# Reading the interface between a minibinder and a phosphoesterase

The target is a phosphoesterase from Evtepia, or possibly one domain of it. The site lies mostly near its C-terminal end, across strands and neighbouring loops.

Target sequence: MKRLIASDLHGSARFCRQLLERYQQEGAQQLILLGDLVYSGSYAPQYEYDPHQVIQLLRPLAREILWVEGNCDRGAGALGPAFPMYAGSATVSWEGLSVFLTHGHRYGPHNPPPIGAAQVLLSGHTHIPSWQWVGDLFCANPGSVSLPRGGSPHSCLLYEDGLFRWLTLEGETFHWEVLPPPSKENILSD

Starting binder, 65 residues: MPGLTKKDREFLANFEKQSKKLINFGVELIKNGELGDKRKVEFFVRMLKVMLEPLAKFIKKVASY

Structure prediction before any mutation:
Amino acid sequence: MKRLIASDLHGSARFCRQLLERYQQEGAQQLILLGDLVYSGSYAPQYEYDPHQVIQLLRPLAREILWVEGNCDRGAGALGPAFPMYAGSATVSWEGLSVFLTHGHRYGPHNPPPIGAAQVLLSGHTHIPSWQWVGDLFCANPGSVSLPRGGSPHSCLLYEDGLFRWLTLEGETFHWEVLPPPSKENILSD
Amino acid sequence: MPGLTKKDREFLANFEKQSKKLINFGVELIKNGELGDKRKVEFFVRMLKVMLEPLAKFIKKVASY
């Protein structure tokens, strides 16, 4: 299954449309949103800050979205999203890969989940794409769709079958990481 | 020798690092007698195919300079 991971959209209808175009062009089947989806964005006219429009743009994909609450998403339920928002974090299994999904304001590379809880940590919050190992935990950050920092591009992260690719919204790959499949030994020992 | 941008050099360095990781994974499958593990063998074969496309795109771009 091909999954597009994005974070820190901060209510931009403009960049939401660009993210959805990327989602379609890559043929992704699930959209993972690591928080700070709707609040608090930029008032620059070309940013198109519109939390209601962001939710409306996402509604056709409601069954394909997994959303983790960010520090700016408090009260976003009032906008009537048709897809669930997970408080704090979620742990998922992607074809045997255990993945810890969080925004990054509580957990992150510097405050990881308990040892052995997951093989991958996906977080946002910093608005800077990143890739690093913390012990045996692979930590990845898609950067920000709308408000990149540190000279980074508007970006997202694509995952399929043990391959992570960091993409600009225009579809340019600027980094990638190969992750071998998980050990079957852990399954058998239970 | 020159003619690569900084971004081109970073992409090539990343490609080289990931290619070596993949090759080492494949060699270890053989050394450890893991060729019966369909999941690992299928992963290796698939990743070899997937990595050819970004290299080809990169070469085509650099060749157009």

None of these binders has been made or assayed, so every structure and binding effect is a prediction.

Binder helix 1 runs along target residues H175 to P181, while helix 2 also reaches target D161 to L163. Each step alters the baseline, the best design so far, and is compared with it.

## Around target W176

Problem 1. What follows from K to L at position 40 together with M to L at position 51, both in helix 2?

Solution. Predicted binding is reduced, so the starting design remains the baseline. There, binder K40 only grazes target P181, while binder M51 rests against target W176. The variant has no reliable placement on the target, and this step cannot separate the two substitutions.

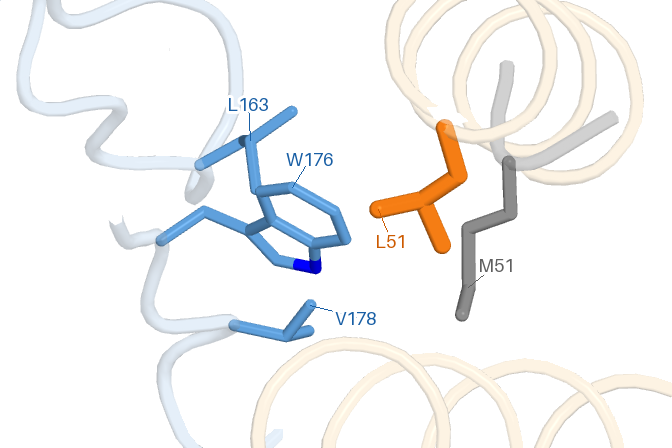
M to L at position 51 is shown near target L163, W176 and V178, with the old side chain gray, the new one orange and target residues blue. Only one of the repeated predictions is pictured each time, with dashes for its possible hydrogen bonds; a bond that most other predictions lack is treated as absent in the text.

Problem 2. How does the design fare with N to Y at position 14, in helix 1?

Solution. The substitution is expected to hurt and is dropped. Binder N14 lies against target H175 and hydrogen-bonds to target W176, including its backbone. Tyrosine may be too large for this spot, though the variant's pose is too uncertain to tell.

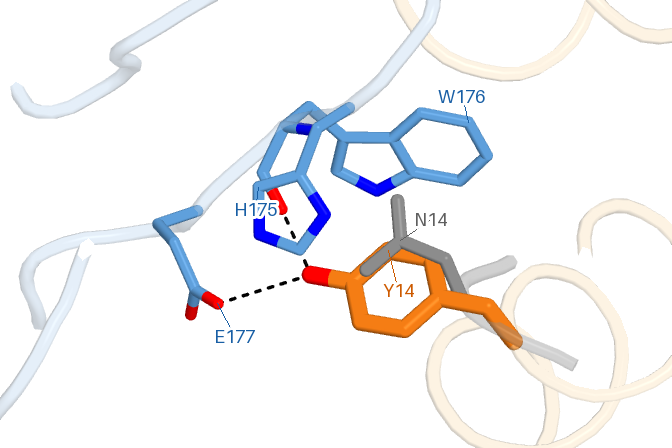
N to Y at position 14 appears beside target H175, W176 and E177.

Problem 3. What about N to K at position 14?

Solution. Predicted binding is weaker, and N14 stays. Again no dependable pose emerges. Lysine is long and charged, and probably cannot reproduce the hydrogen bonds that the short amide makes close to the target strand.

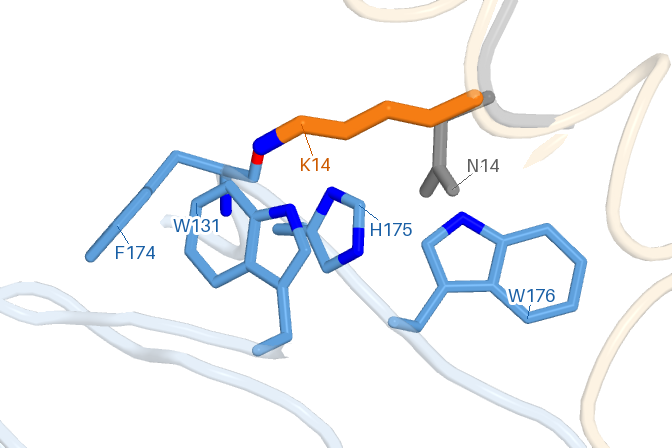
N to K at position 14 is overlaid on the baseline pose, near target F174, H175 and W176.

## Across the strands and beside the prolines

Problem 4. In helix 2, what does V to F at position 50 do?

Solution. Predicted binding is improved, and the variant becomes the baseline. Binder V50 hardly reaches target L163, whereas F50 lies against target L163, R165 and W176. The ring appears to cover surface that valine leaves open, outweighing a lost salt bridge between binder R46 and target D161.

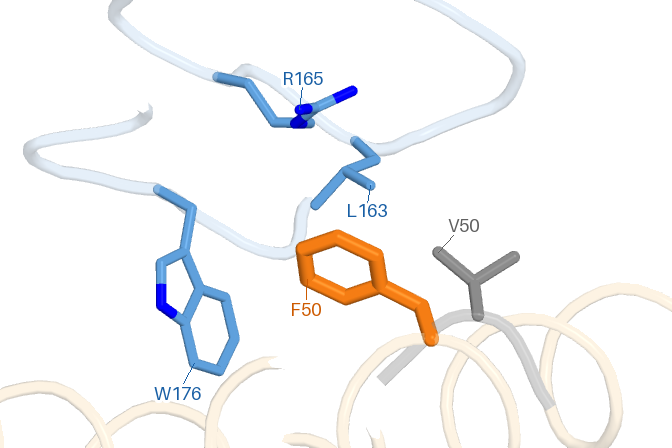
V to F at position 50 is shown with target L163, R165 and W176.

Problem 5. How does F to I at position 50 compare?

Solution. This variant is expected to be a weaker binder, so F50 is retained. Isoleucine keeps target L163 but loses R165 and W176. Other contacts shift, and binder R46 regains its salt bridge, without making up the difference. Since valine and isoleucine both trail phenylalanine, the position seems to need reach or a flat ring as well as hydrophobicity.

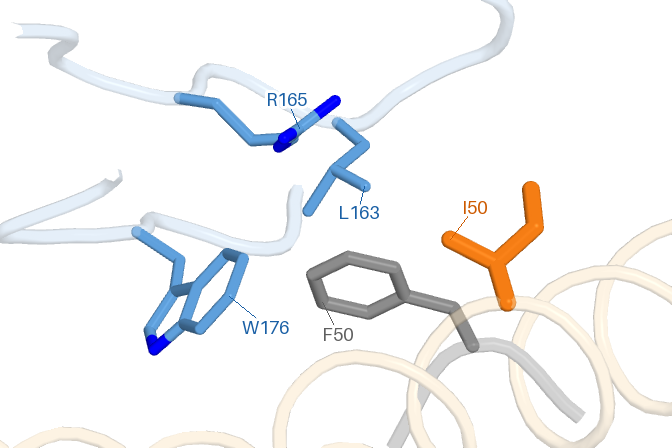
F to I at position 50 faces target L163, R165 and W176.

Problem 6. What is the effect of F to V at position 25, in helix 1?

Solution. It is predicted to diminish binding and is not kept. Binder F25 spans target P180 and P181, while valine meets only P180. Aromatic rings sit well against proline rings, and the smaller side chain probably gives up some of that packing.

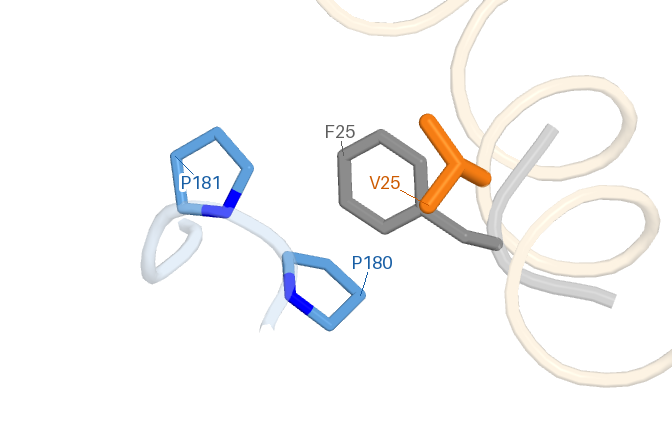
F to V at position 25 sits beside target P180 and P181.

## The target backbone and acidic loops

Problem 7. What happens with Q to W at position 18, in helix 1?

Solution. Predicted binding is far weaker, and Q18 stays. This binder glutamine nestles against target W176 and E177, hydrogen-bonding to E177 and to the backbone of V178. The variant cannot be placed reliably. Glutamine's amide can both donate and accept hydrogen bonds, a role that bulky tryptophan is unlikely to fill.

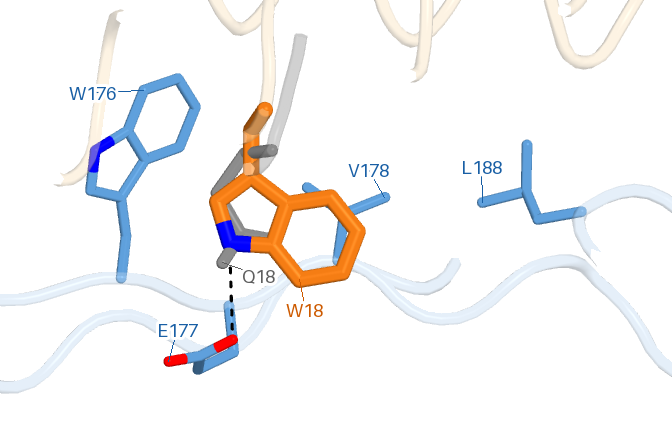
Q to W at position 18 is drawn with target W176, E177 and V178.

Problem 8. How does N to I at position 14, in helix 1, fare alongside M to T at position 47, in helix 2?

Solution. The pair is predicted to boost binding, and both enter the baseline. Binder I14 gives up a hydrogen bond to the target backbone but presses against W176 as well as H175. Binder T47 keeps methionine's contact with target L163 and loses V178. Meanwhile, binder R39 gains a salt bridge to target D161, and binder R46 gains one to E160. Nonpolar packing and the new charge pairs may both contribute, but neither substitution can be credited alone.

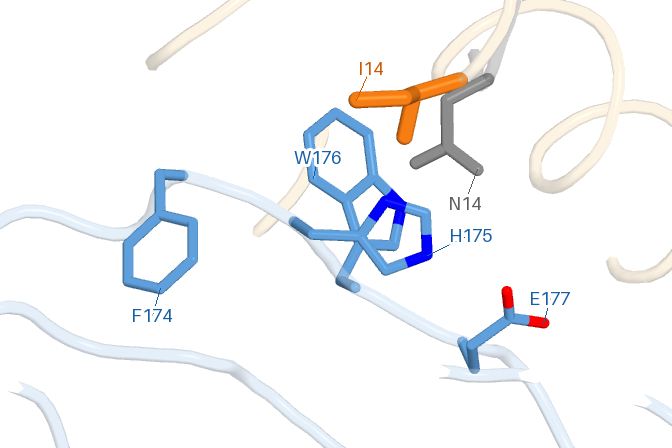
N to I at position 14 lies along target F174, H175, W176 and E177.

Problem 9. What does K to W at position 40, early in helix 2, bring?

Solution. Predicted binding is essentially unchanged, so the baseline keeps K40. Lysine skims target P181, P182 and S183. Tryptophan settles against them and hydrogen-bonds to the backbone of both prolines. These added contacts bring no evident benefit, perhaps because this stretch near the target's end is mobile.

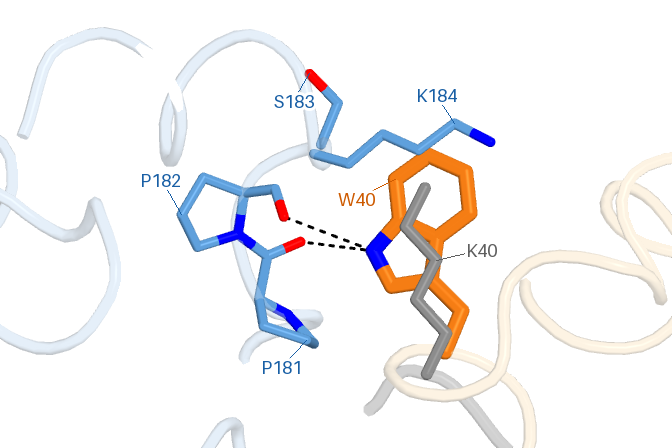
K to W at position 40 is shown by target P181, P182, S183 and K184.

Problem 10. What results from I to V at position 14 with R to K at position 39, one in each helix?

Solution. Together they are expected to hurt, and neither is kept. Binder V14 still meets target H175 and W176. Binder K39, however, loses arginine's salt bridge to target D161 and its hydrogen bond to the E95 backbone, and binder R46 parts from target E160. This points toward arginine's broad guanidinium group, although the smaller valine may also cost something.

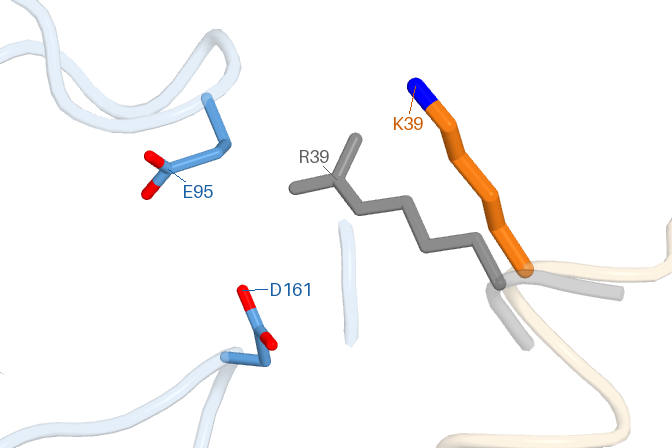
R to K at position 39 appears with target E95 and D161.

## The binder loop and its flanking helices

Problem 11. In the loop between the binder's helices, what does D to N at position 37 do?

Solution. Predicted binding stays about the same, and the baseline stands. Binder D37 only brushes target K184, and asparagine makes no lasting contact. The negative charge here seems to contribute little.

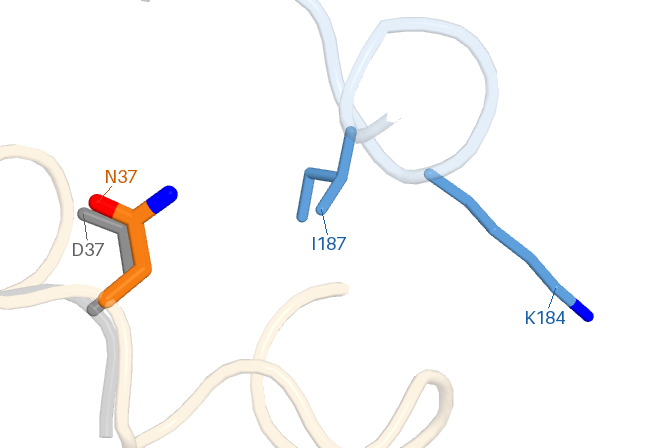
D to N at position 37 is drawn near target K184 and I187.

Problem 12. What follows from Q to F at position 18, in helix 1, plus F to M at position 43, in helix 2?

Solution. Predicted binding is greatly reduced, and both are discarded. Phenylalanine cannot supply the side-chain hydrogen bonds of binder Q18, and methionine removes the ring that binder F43 sets against target G162, P180 and P181. Either loss could matter, and there is no trustworthy pose to help distinguish them.

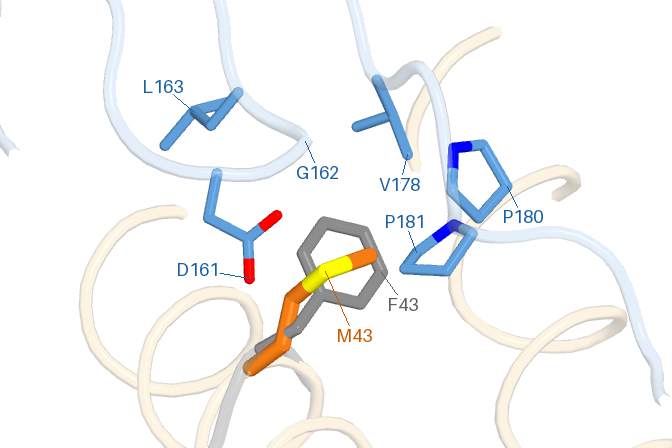
F to M at position 43 is overlaid on the baseline pose, among target G162, V178, P180 and P181.

Problem 13. How does M to L at position 51, in helix 2, fare by itself?

Solution. The variant is expected to be a much weaker binder, so M51 stays. Both side chains touch target W176. Elsewhere, binder F50 loses a contact with target T173, while binder F43 and R46 gain contacts with D161. These shifts do not explain so large a drop. Possibly flexible methionine fits against the tryptophan in a way that branched leucine cannot.

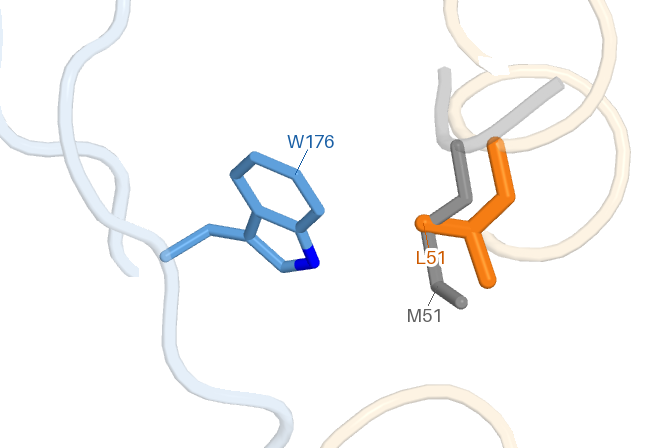
M to L at position 51 is shown against target W176.

Problem 14. Near the end of helix 1, what is the effect of N to Y at position 32?

Solution. It is predicted to diminish binding sharply and is dropped. Neither residue holds a contact with the target, and the only loss elsewhere is between binder F50 and target T173. The contacts leave this result unexplained.

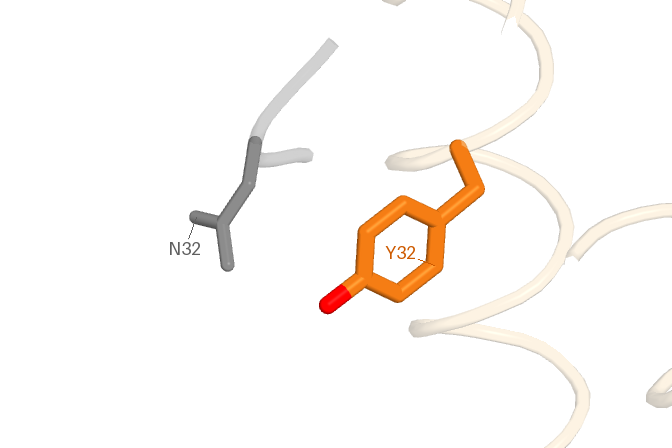
N to Y at position 32 is shown with the old binder laid onto the new pose and no target residue close enough to draw.

Problem 15. What about N to K at position 32 combined with M to I at position 51?

Solution. Predicted binding is weaker, leaving the baseline as it is. Binder K32 just reaches target I187. Binder I51 only grazes target W176 and V178, where methionine sits firmly on W176. Looser packing is a plausible cause, consistent with leucine's showing at 51, but the substitution at 32 may share the blame.

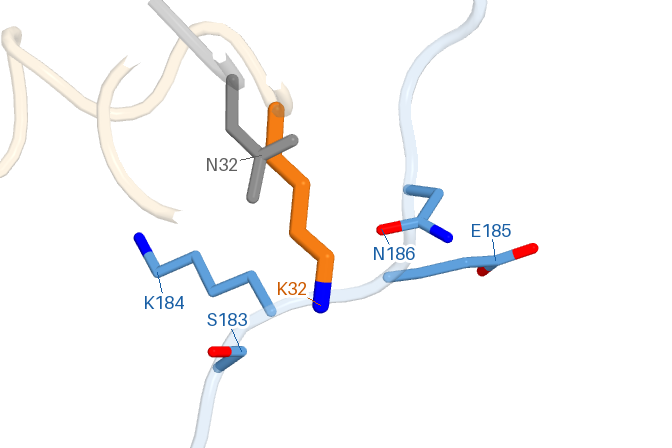
N to K at position 32 appears near target S183, K184, E185 and N186.

## Along helix 2

Problem 16. What does F to I at position 43 do?

Solution. It is expected to hurt badly, and F43 is retained. The binder's ring bridges target G162 and the P180 and P181 pair, while the variant finds no convincing pose. Isoleucine is probably too short and differently shaped to span those two loops.

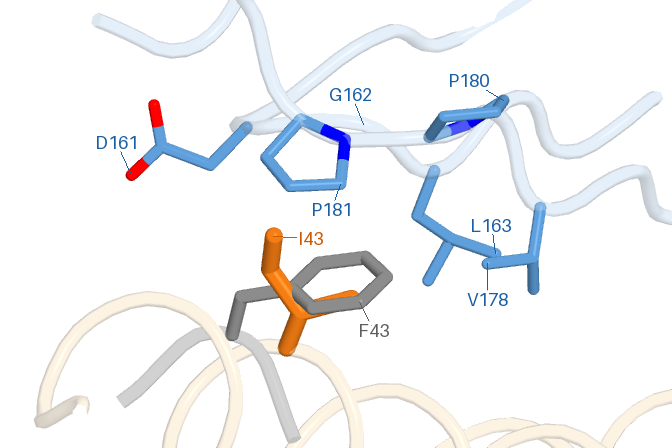
F to I at position 43 is drawn among target G162, V178, P180 and P181.

Problem 17. What does P to M at position 54 do?

Solution. Predicted binding is stronger, and the substitution joins the baseline. Binder P54 has no persistent target contact, whereas M54 reaches target T173. Replacing proline also restores a backbone NH and may steady helix 2, so the gain could come from packing, helix stability or both.

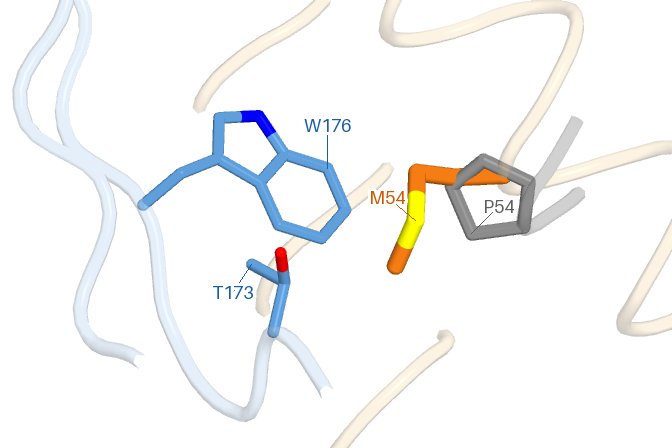
P to M at position 54 is shown with target T173 and W176.

## The whole interface

The best design overall carries N to I at position 14, M to T at position 47, V to F at position 50 and P to M at position 54. Its predicted binding is far stronger than the starting design's, and its interface is modelled with confidence.

Final sequence: MPGLTKKDREFLAIFEKQSKKLINFGVELIKNGELGDKRKVEFFVRTLKFMLEMLAKFIKKVASY

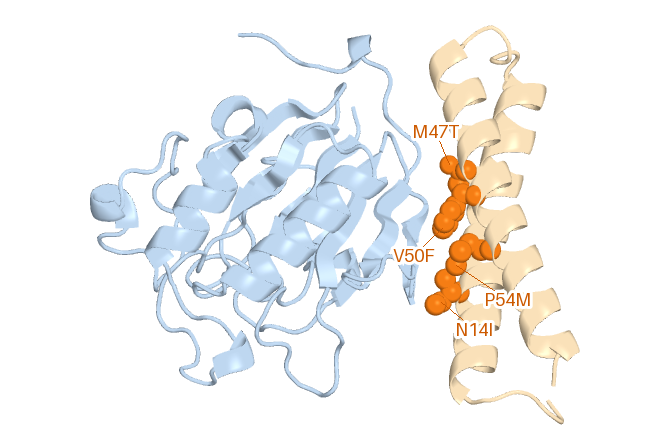
The final complex shows the target in pale blue and the binder in pale orange, with side chains that differ from the start as orange spheres.

The predictions favor a nonpolar cradle around target W176, formed by binder F11, I14, F15, F50 and M51, with M54 reaching nearby target T173. They prefer an aromatic ring at 50 and unbranched methionine at 51, along with phenylalanines at 25 and 43 against the target's prolines.

The favored polar contacts come from binder Q18 and K21, which engage target E177 and the V178 backbone, and from binder R39 and R46, which pair with target D161 and E160.

The predictions argue against tyrosine or lysine at binder position 14, aromatics at 18, smaller aliphatic residues at 25, 43 or 50, branching at 51, and tyrosine at 32. Extra contact with the target's tail from position 40 offers no predicted advantage.